Biochemist: The target is a bacterial nucleotide binding methyltransferase, with this sequence: MHHFLKANGTFIFSIEHPVFTAEGSQDFIYDEDGNIISFPVDHYFDSGKRTVHFLGQDMTKYHRTITQYFESLRQNGFRVDQLKEPTPGEEMQDIPGMRDEFRRPMMLIFSATNIK

The starting nanobody, numbered sequentially along its chain, is: QVQLQESGGGLVQAGGSLRLSCAASGRTFSIPVMGWFRQAPGKEREFVAAVFKSSGSTYYADSVKGRFTISRDNAKNTVFLQMNSLKPEDTAVYYCAGEARYLGDGILITEIYWGKGTQVTVSS

Modelled complex:
Amino acid sequence: MHHFLKANGTFIFSIEHPVFTAEGSQDFIYDEDGNIISFPVDHYFDSGKRTVHFLGQDMTKYHRTITQYFESLRQNGFRVDQLKEPTPGEEMQDIPGMRDEFRRPMMLIFSATNIK
Amino acid sequence: QVQLQESGGGLVQAGGSLRLSCAASGRTFSIPVMGWFRQAPGKEREFVAAVFKSSGSTYYADSVKGRFTISRDNAKNTVFLQMNSLKPEDTAVYYCAGEARYLGDGILITEIYWGKGTQVTVSS
Repeated sequence: MHHFLKANGTFIFSIEHPVFTAEGSQDFIYDEDGNIISFPVDHYFDSGKRTVHFLGQDMTKYHRTITQYFESLRQNGFRVDQLKEPTPGEEMQDIPGMRDEFRRPMMLIFSATNIK
Repeated sequence: QVQLQESGGGLVQAGGSLRLSCAASGRTFSIPVMGWFRQAPGKEREFVAAVFKSSGSTYYADSVKGRFTISRDNAKNTVFLQMNSLKPEDTAVYYCAGEARYLGDGILITEIYWGKGTQVTVSS
């Protein structure tokens, strides 16, 4: 998901993190008791289409590397000022399941300035 | 062990609105995609909408785009379907669904969860 926010000549936007999108399923691997084993990262440098299957429905998502996002911005006249990989705030961490967000990055936030 | 419970169905006049809810209970912490399907009498069950847990990305069947909005409250393990501008052809039993995958004894297992359904009837 991409967001464009313009504030004082600065663009702030988020994408789904390339670590999160790479393998395609966007899901943890669980054991039979429901404990998280790991989050898969695979096919990272094979950018392009990913298909998520949901009960016979195929839903399309897309994967790009961090380099591809960064260079796209730079080639279009933006200077990347900051990157952030947000995690749940302290208040949210006691909610069941919320600590799982520390097991892998989900979102990547760019702060960029148009230097054209 | 996972139960999906729909609510919010009923009778409404064409052009009206309804909001369906689906609450998940049990071992639900690993359902990355949840959605809605519907089945009209004498027809196959068809996809309506889906929402991803992580990104909030949504997908809709062409027949409901612009009229239906799916959303999700991850803290409550609840999925909603806001149905506006309802038409008689939207009459169906609406089913909440979820899909989860896990490793059991080294084998990838897919578990599919269906609710019992909630009737939506749109009168002309």

Structural biologist: All structures and binding changes here are computational predictions, not observations.

Biochemist: The first trial makes the binder substitutions G35→V in CDR1 and E99→F in CDR3. What happens?

Structural biologist: The predicted effect is strongly negative. Originally G35 grazes the target's F54 and E99 rests against it; now the binder cannot be placed reliably. Extra bulk may crowd this spot, but neither substitution can be blamed individually.

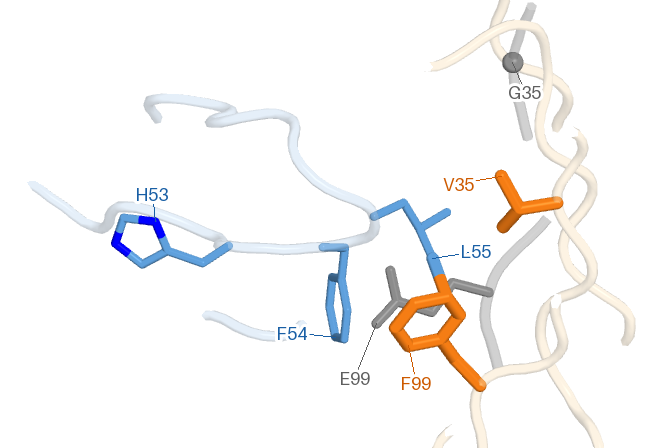
G35→V and E99→F beside target H53, F54 and L55, with old side chains gray, new ones orange and target residues blue. Only one of the repeated predictions is pictured each time, with dashes for its possible hydrogen bonds; the text goes by what most predictions agree on, which may be fewer bonds.

Biochemist: What about S30→N in CDR1?

Structural biologist: The modelled interaction is essentially unchanged. Both small polar residues lie against the target's Y30, and contacts elsewhere are merely traded. The starting design remains the reference.

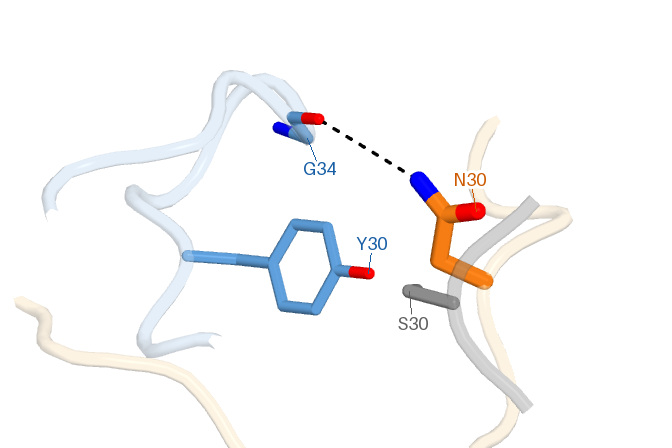
S30→N with target Y30 and G34.

Biochemist: And Y102→D in CDR3?

Structural biologist: The modelled interaction gets weaker. Tyrosine leans on the target's Y30 and E32, whereas aspartate yields no dependable pose. Replacing a ring with negative charge beside an acidic loop is probably unfavorable.

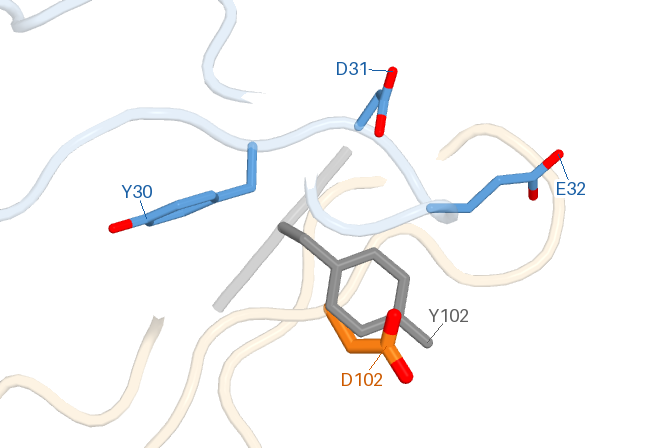
Y102→D, overlaid on the earlier pose, with target Y30, D31 and E32.

Biochemist: What does P32→V do in CDR1?

Structural biologist: Its predicted effect is positive, so this becomes the reference. Valine touches the target's D27 as proline does, while the binder's F29 gains contact with target E32 and D33, and some other contacts lapse. Removing proline's backbone constraint may let the loop settle better.

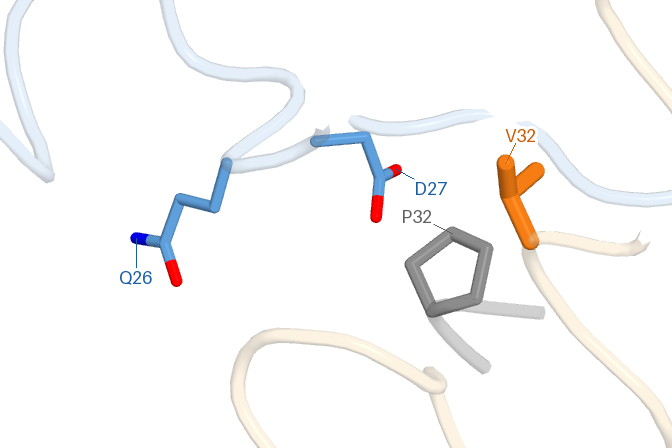
P32→V with target Q26 and D27.

Biochemist: How does Y59→G in CDR2 fare?

Structural biologist: The modelled interaction weakens. Tyrosine covers the target's M59, which glycine hardly reaches, and the binder's F47 loses that methionine too. This hydrophobic surface seems to need covering.

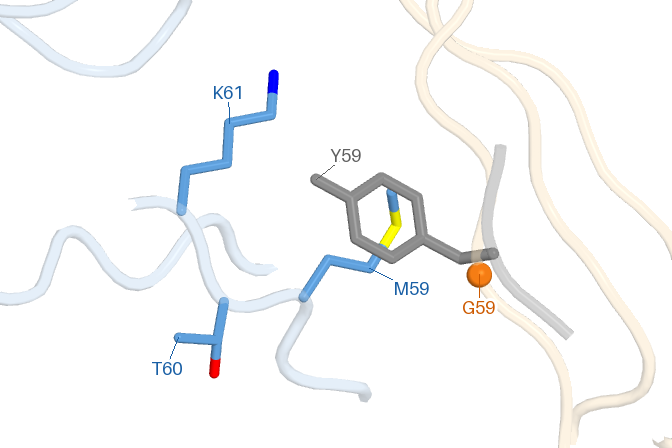
Y59→G with target M59, T60 and K61.

Biochemist: And Y59→F?

Structural biologist: The predicted effect is neutral, so tyrosine stays. Phenylalanine keeps the target's M59 and also reaches its K61, suggesting that the ring matters more than the hydroxyl.

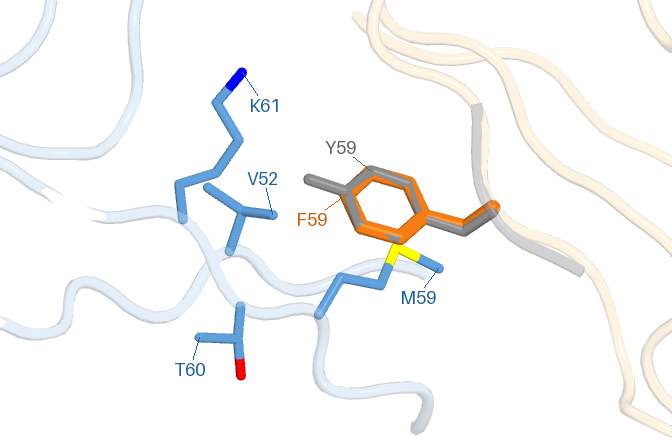
Y59→F with target V52, M59, T60 and K61.

Biochemist: Suppose CDR2 takes both S55→V and Y59→A?

Structural biologist: Together they have a negative predicted effect. Serine sits against the target's F20 and Q26, while valine only skims its E16, F20 and K61. Alanine still touches target M59, but the binder's F47 no longer does. Losing the ring may contribute, as with glycine, though the substitutions aren't separated.

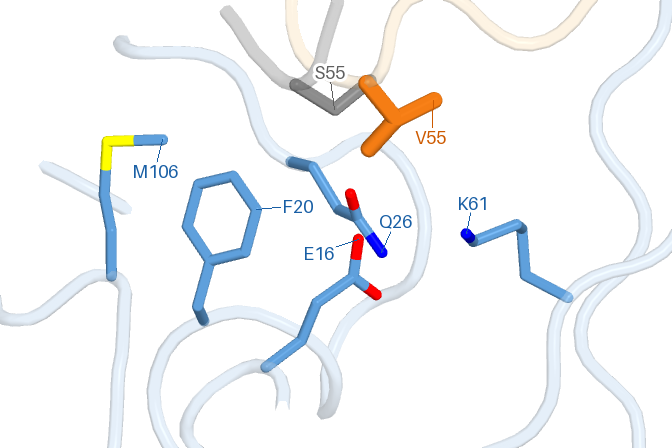
S55→V with target E16, F20, Q26, K61 and M106.

Biochemist: What comes of I107→T in CDR3?

Structural biologist: The modelled interaction gets stronger, making this the reference. Neither residue touches the target consistently, so direct contacts don't explain it. Elsewhere, the binder's S54 gains target F28 and its Y59 gains target K61, while its F52 loses target V52.

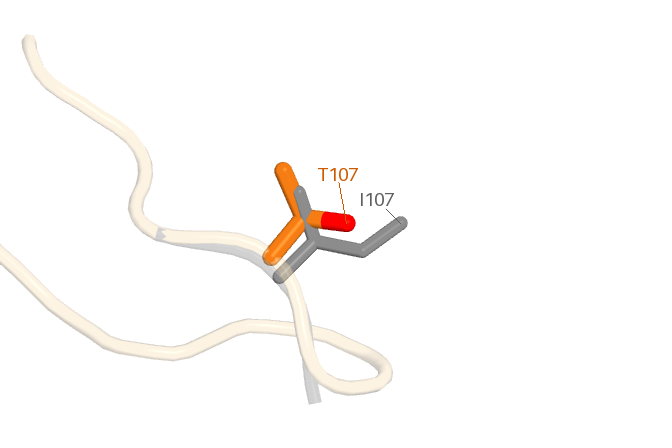
I107→T, with no target residue close enough to draw.

Biochemist: How about E99→I in CDR3?

Structural biologist: The predicted effect is negative. Glutamate lies along the target's F54 and L55 and hydrogen-bonds to the L55 backbone. Isoleucine keeps only F54, and the binder shifts. A purely hydrophobic side chain cannot make that bond, which may help fix the pose.

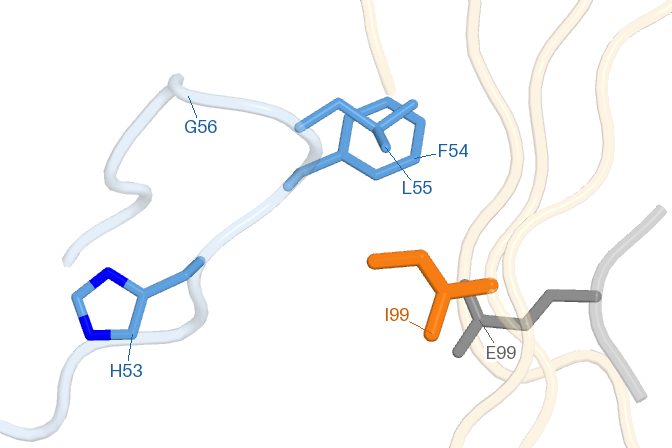
E99→I with target H53, F54, L55 and G56.

Biochemist: And I112→R, further along CDR3?

Structural biologist: That weakens the modelled interaction. Arginine meets the target's L55 as isoleucine does, but the binder's V33 loses L55 and its F47 loses target F54. A long, charged side chain probably suits this nonpolar patch poorly.

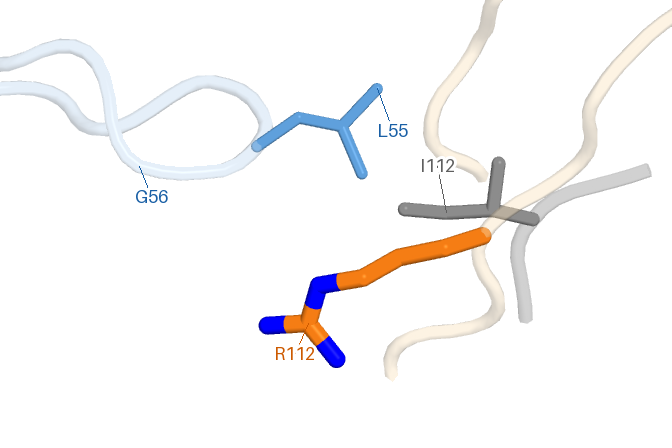
I112→R with target L55 and G56.

Biochemist: What happens with L108→Y in the same loop?

Structural biologist: The predicted effect is positive, and the reference now includes it. Leucine has no lasting target contact, whereas tyrosine rests on the target's I29 and hydrogen-bonds to the backbone of its F28 and Y30. Longer reach and a polar tip plausibly account for the gain.

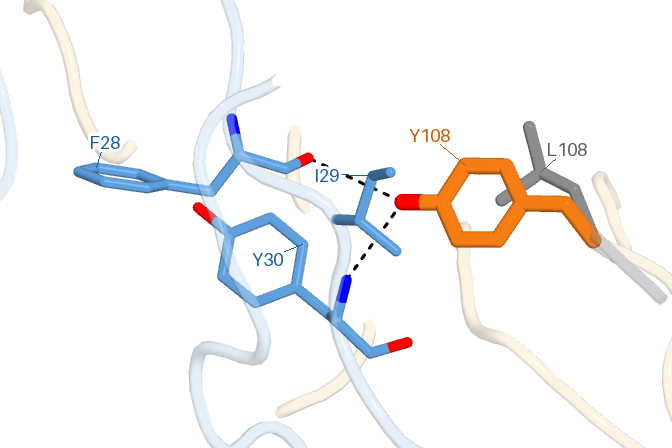
L108→Y with target F28, I29 and Y30.

Biochemist: What about V33→H in CDR1?

Structural biologist: The modelled interaction gets much weaker. Histidine retains valine's contacts with the target's F54 and L55 and adds a hydrogen bond to its D27. However, the binder's Y108 loses its bond to target Y30, and its F47 loses target M59. A larger, polar ring may fit badly here, despite the new bond.

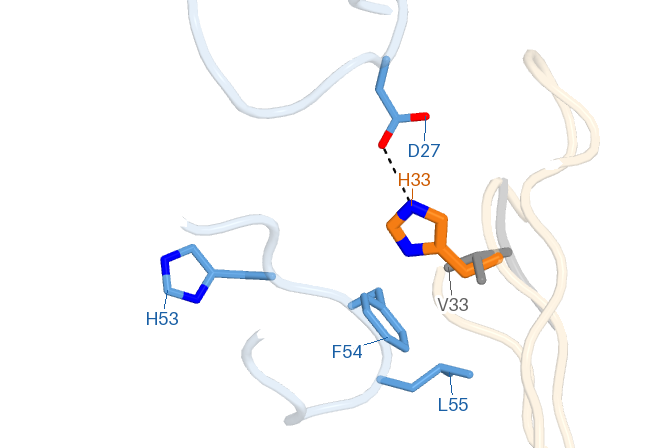
V33→H with target D27, H53, F54 and L55.

Biochemist: What do K53→R and S57→N do together in CDR2?

Structural biologist: They strengthen the modelled interaction, and both enter the reference. Arginine, like lysine, only brushes the target's Y30, and now its G34 too. Asparagine hydrogen-bonds to target Q26, where serine has no stable partner. That bond is a plausible cause, but neither substitution is tested alone.

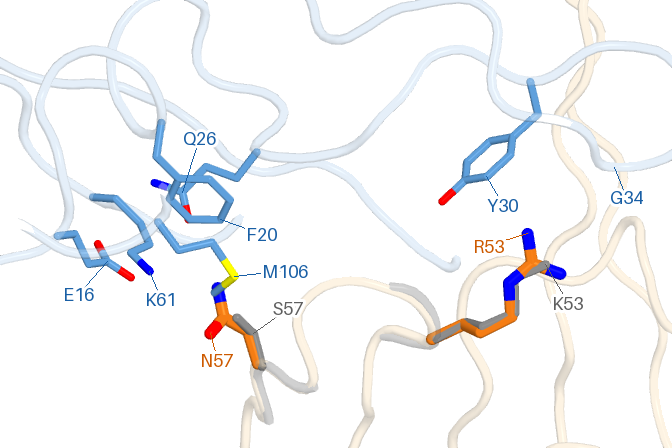
K53→R and S57→N with target E16, F20, Q26, Y30, G34, K61 and M106.

Biochemist: And R53→F with S55→Q in that loop?

Structural biologist: The predicted effect is sharply negative. In the reference, R53 lightly touches the target's Y30 and G34, and S55 nestles against its F20 and M106. The variant has no trustworthy placement, so the cause is uncertain, though glutamine may be too long for serine's site.

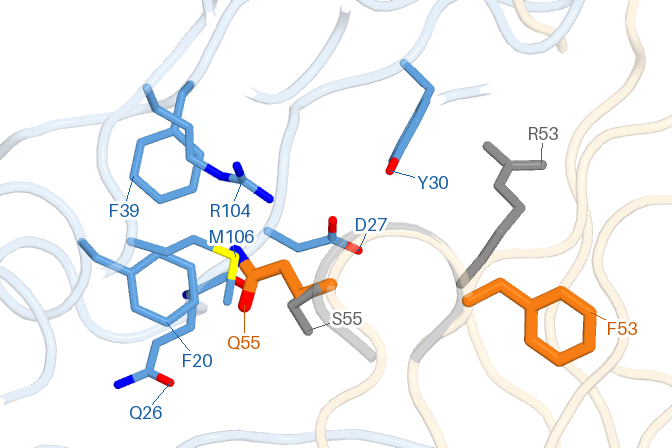
R53→F and S55→Q, overlaid on the earlier pose, with target F20, Q26, D27, Y30, F39, R104 and M106.

Biochemist: How does G35→N in CDR1 fare alongside I112→F in CDR3?

Structural biologist: The modelled interaction becomes far weaker. Asparagine presses on the target's L55, which glycine scarcely meets, and phenylalanine takes over isoleucine's contact with it. Meanwhile the binder's V33 and E99 stop resting on that leucine. Crowding is likely, from either substitution or both.

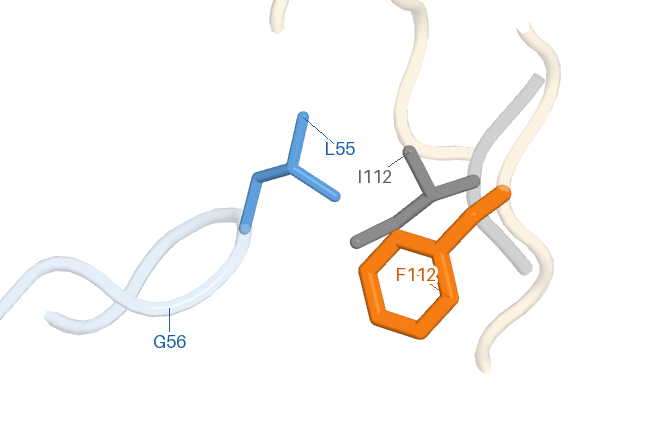
I112→F with target L55 and G56.

Biochemist: What about F52→I with S54→M in CDR2?

Structural biologist: There is a large negative predicted effect. Phenylalanine spans the target's D27, V52 and F54, while isoleucine keeps only F54. Methionine retains serine's contact with target F28 and adds F20 and M106, but forfeits the hydrogen bond to D27. The binder's F47 and A50 also lose target F54. The added contacts apparently cannot compensate, though each substitution's share is unknown.

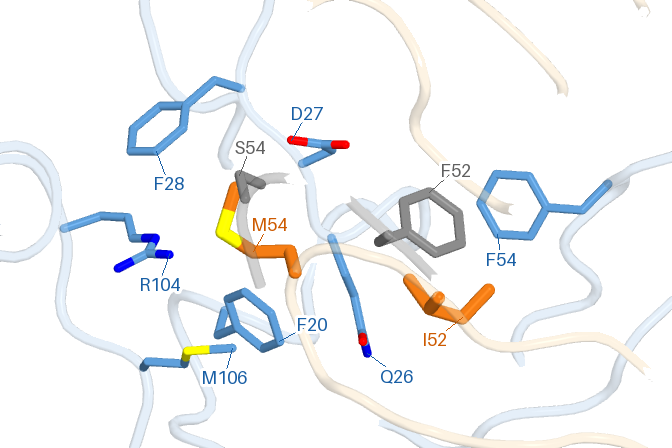
F52→I and S54→M with target F20, Q26, D27, F28, F54, R104 and M106.

Biochemist: Which design is best overall?

Structural biologist: The one carrying P32→V, K53→R, S57→N, I107→T and L108→Y. Its modelled interaction is far stronger than the starting design's, and its interface is confidently predicted. Its sequence is: QVQLQESGGGLVQAGGSLRLSCAASGRTFSIVVMGWFRQAPGKEREFVAAVFRSSGNTYYADSVKGRFTISRDNAKNTVFLQMNSLKPEDTAVYYCAGEARYLGDGTYITEIYWGKGTQVTVSS

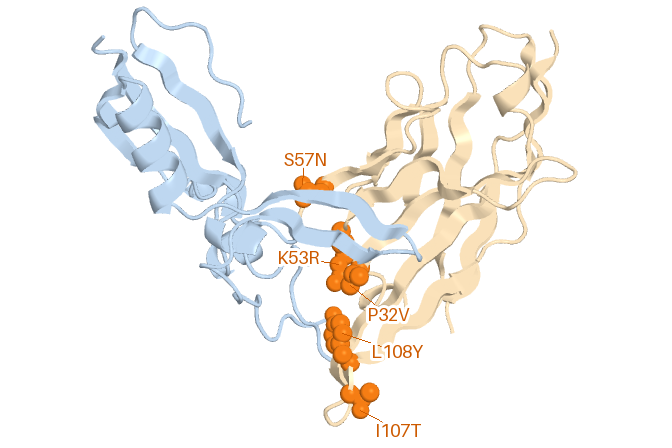
The final complex, with the target pale blue, the binder pale orange and side chains that differ from the start as orange spheres.

Biochemist: So what does this target want from a binder?

Structural biologist: The predictions favor close hydrophobic cover of the target's F54, L55 and M59. On the binder, that means compact aliphatic residues at 33 and 112, an aromatic ring at 59, and the retained F37, F47, A50 and F52.

Around this patch, they favor well-placed hydrogen bonds: binder E99 and R101 to the backbone of target L55 and H53, respectively, binder S54 to target D27, and binder N57 to target Q26. Along the target's loop from I29 to G34, they favor valine at binder position 32 and tyrosines at 102 and 108, with binder R27 and the L103 backbone bonding to the target's main chain. Threonine is preferred at binder position 107, for unclear reasons.

On the binder, the predictions argue against aspartate at 102, histidine at 33, arginine at 112, isoleucine at 99 and removing the ring at 59. Enlarging G35, S54 or S55 also looks unfavorable, although that evidence comes only from paired substitutions.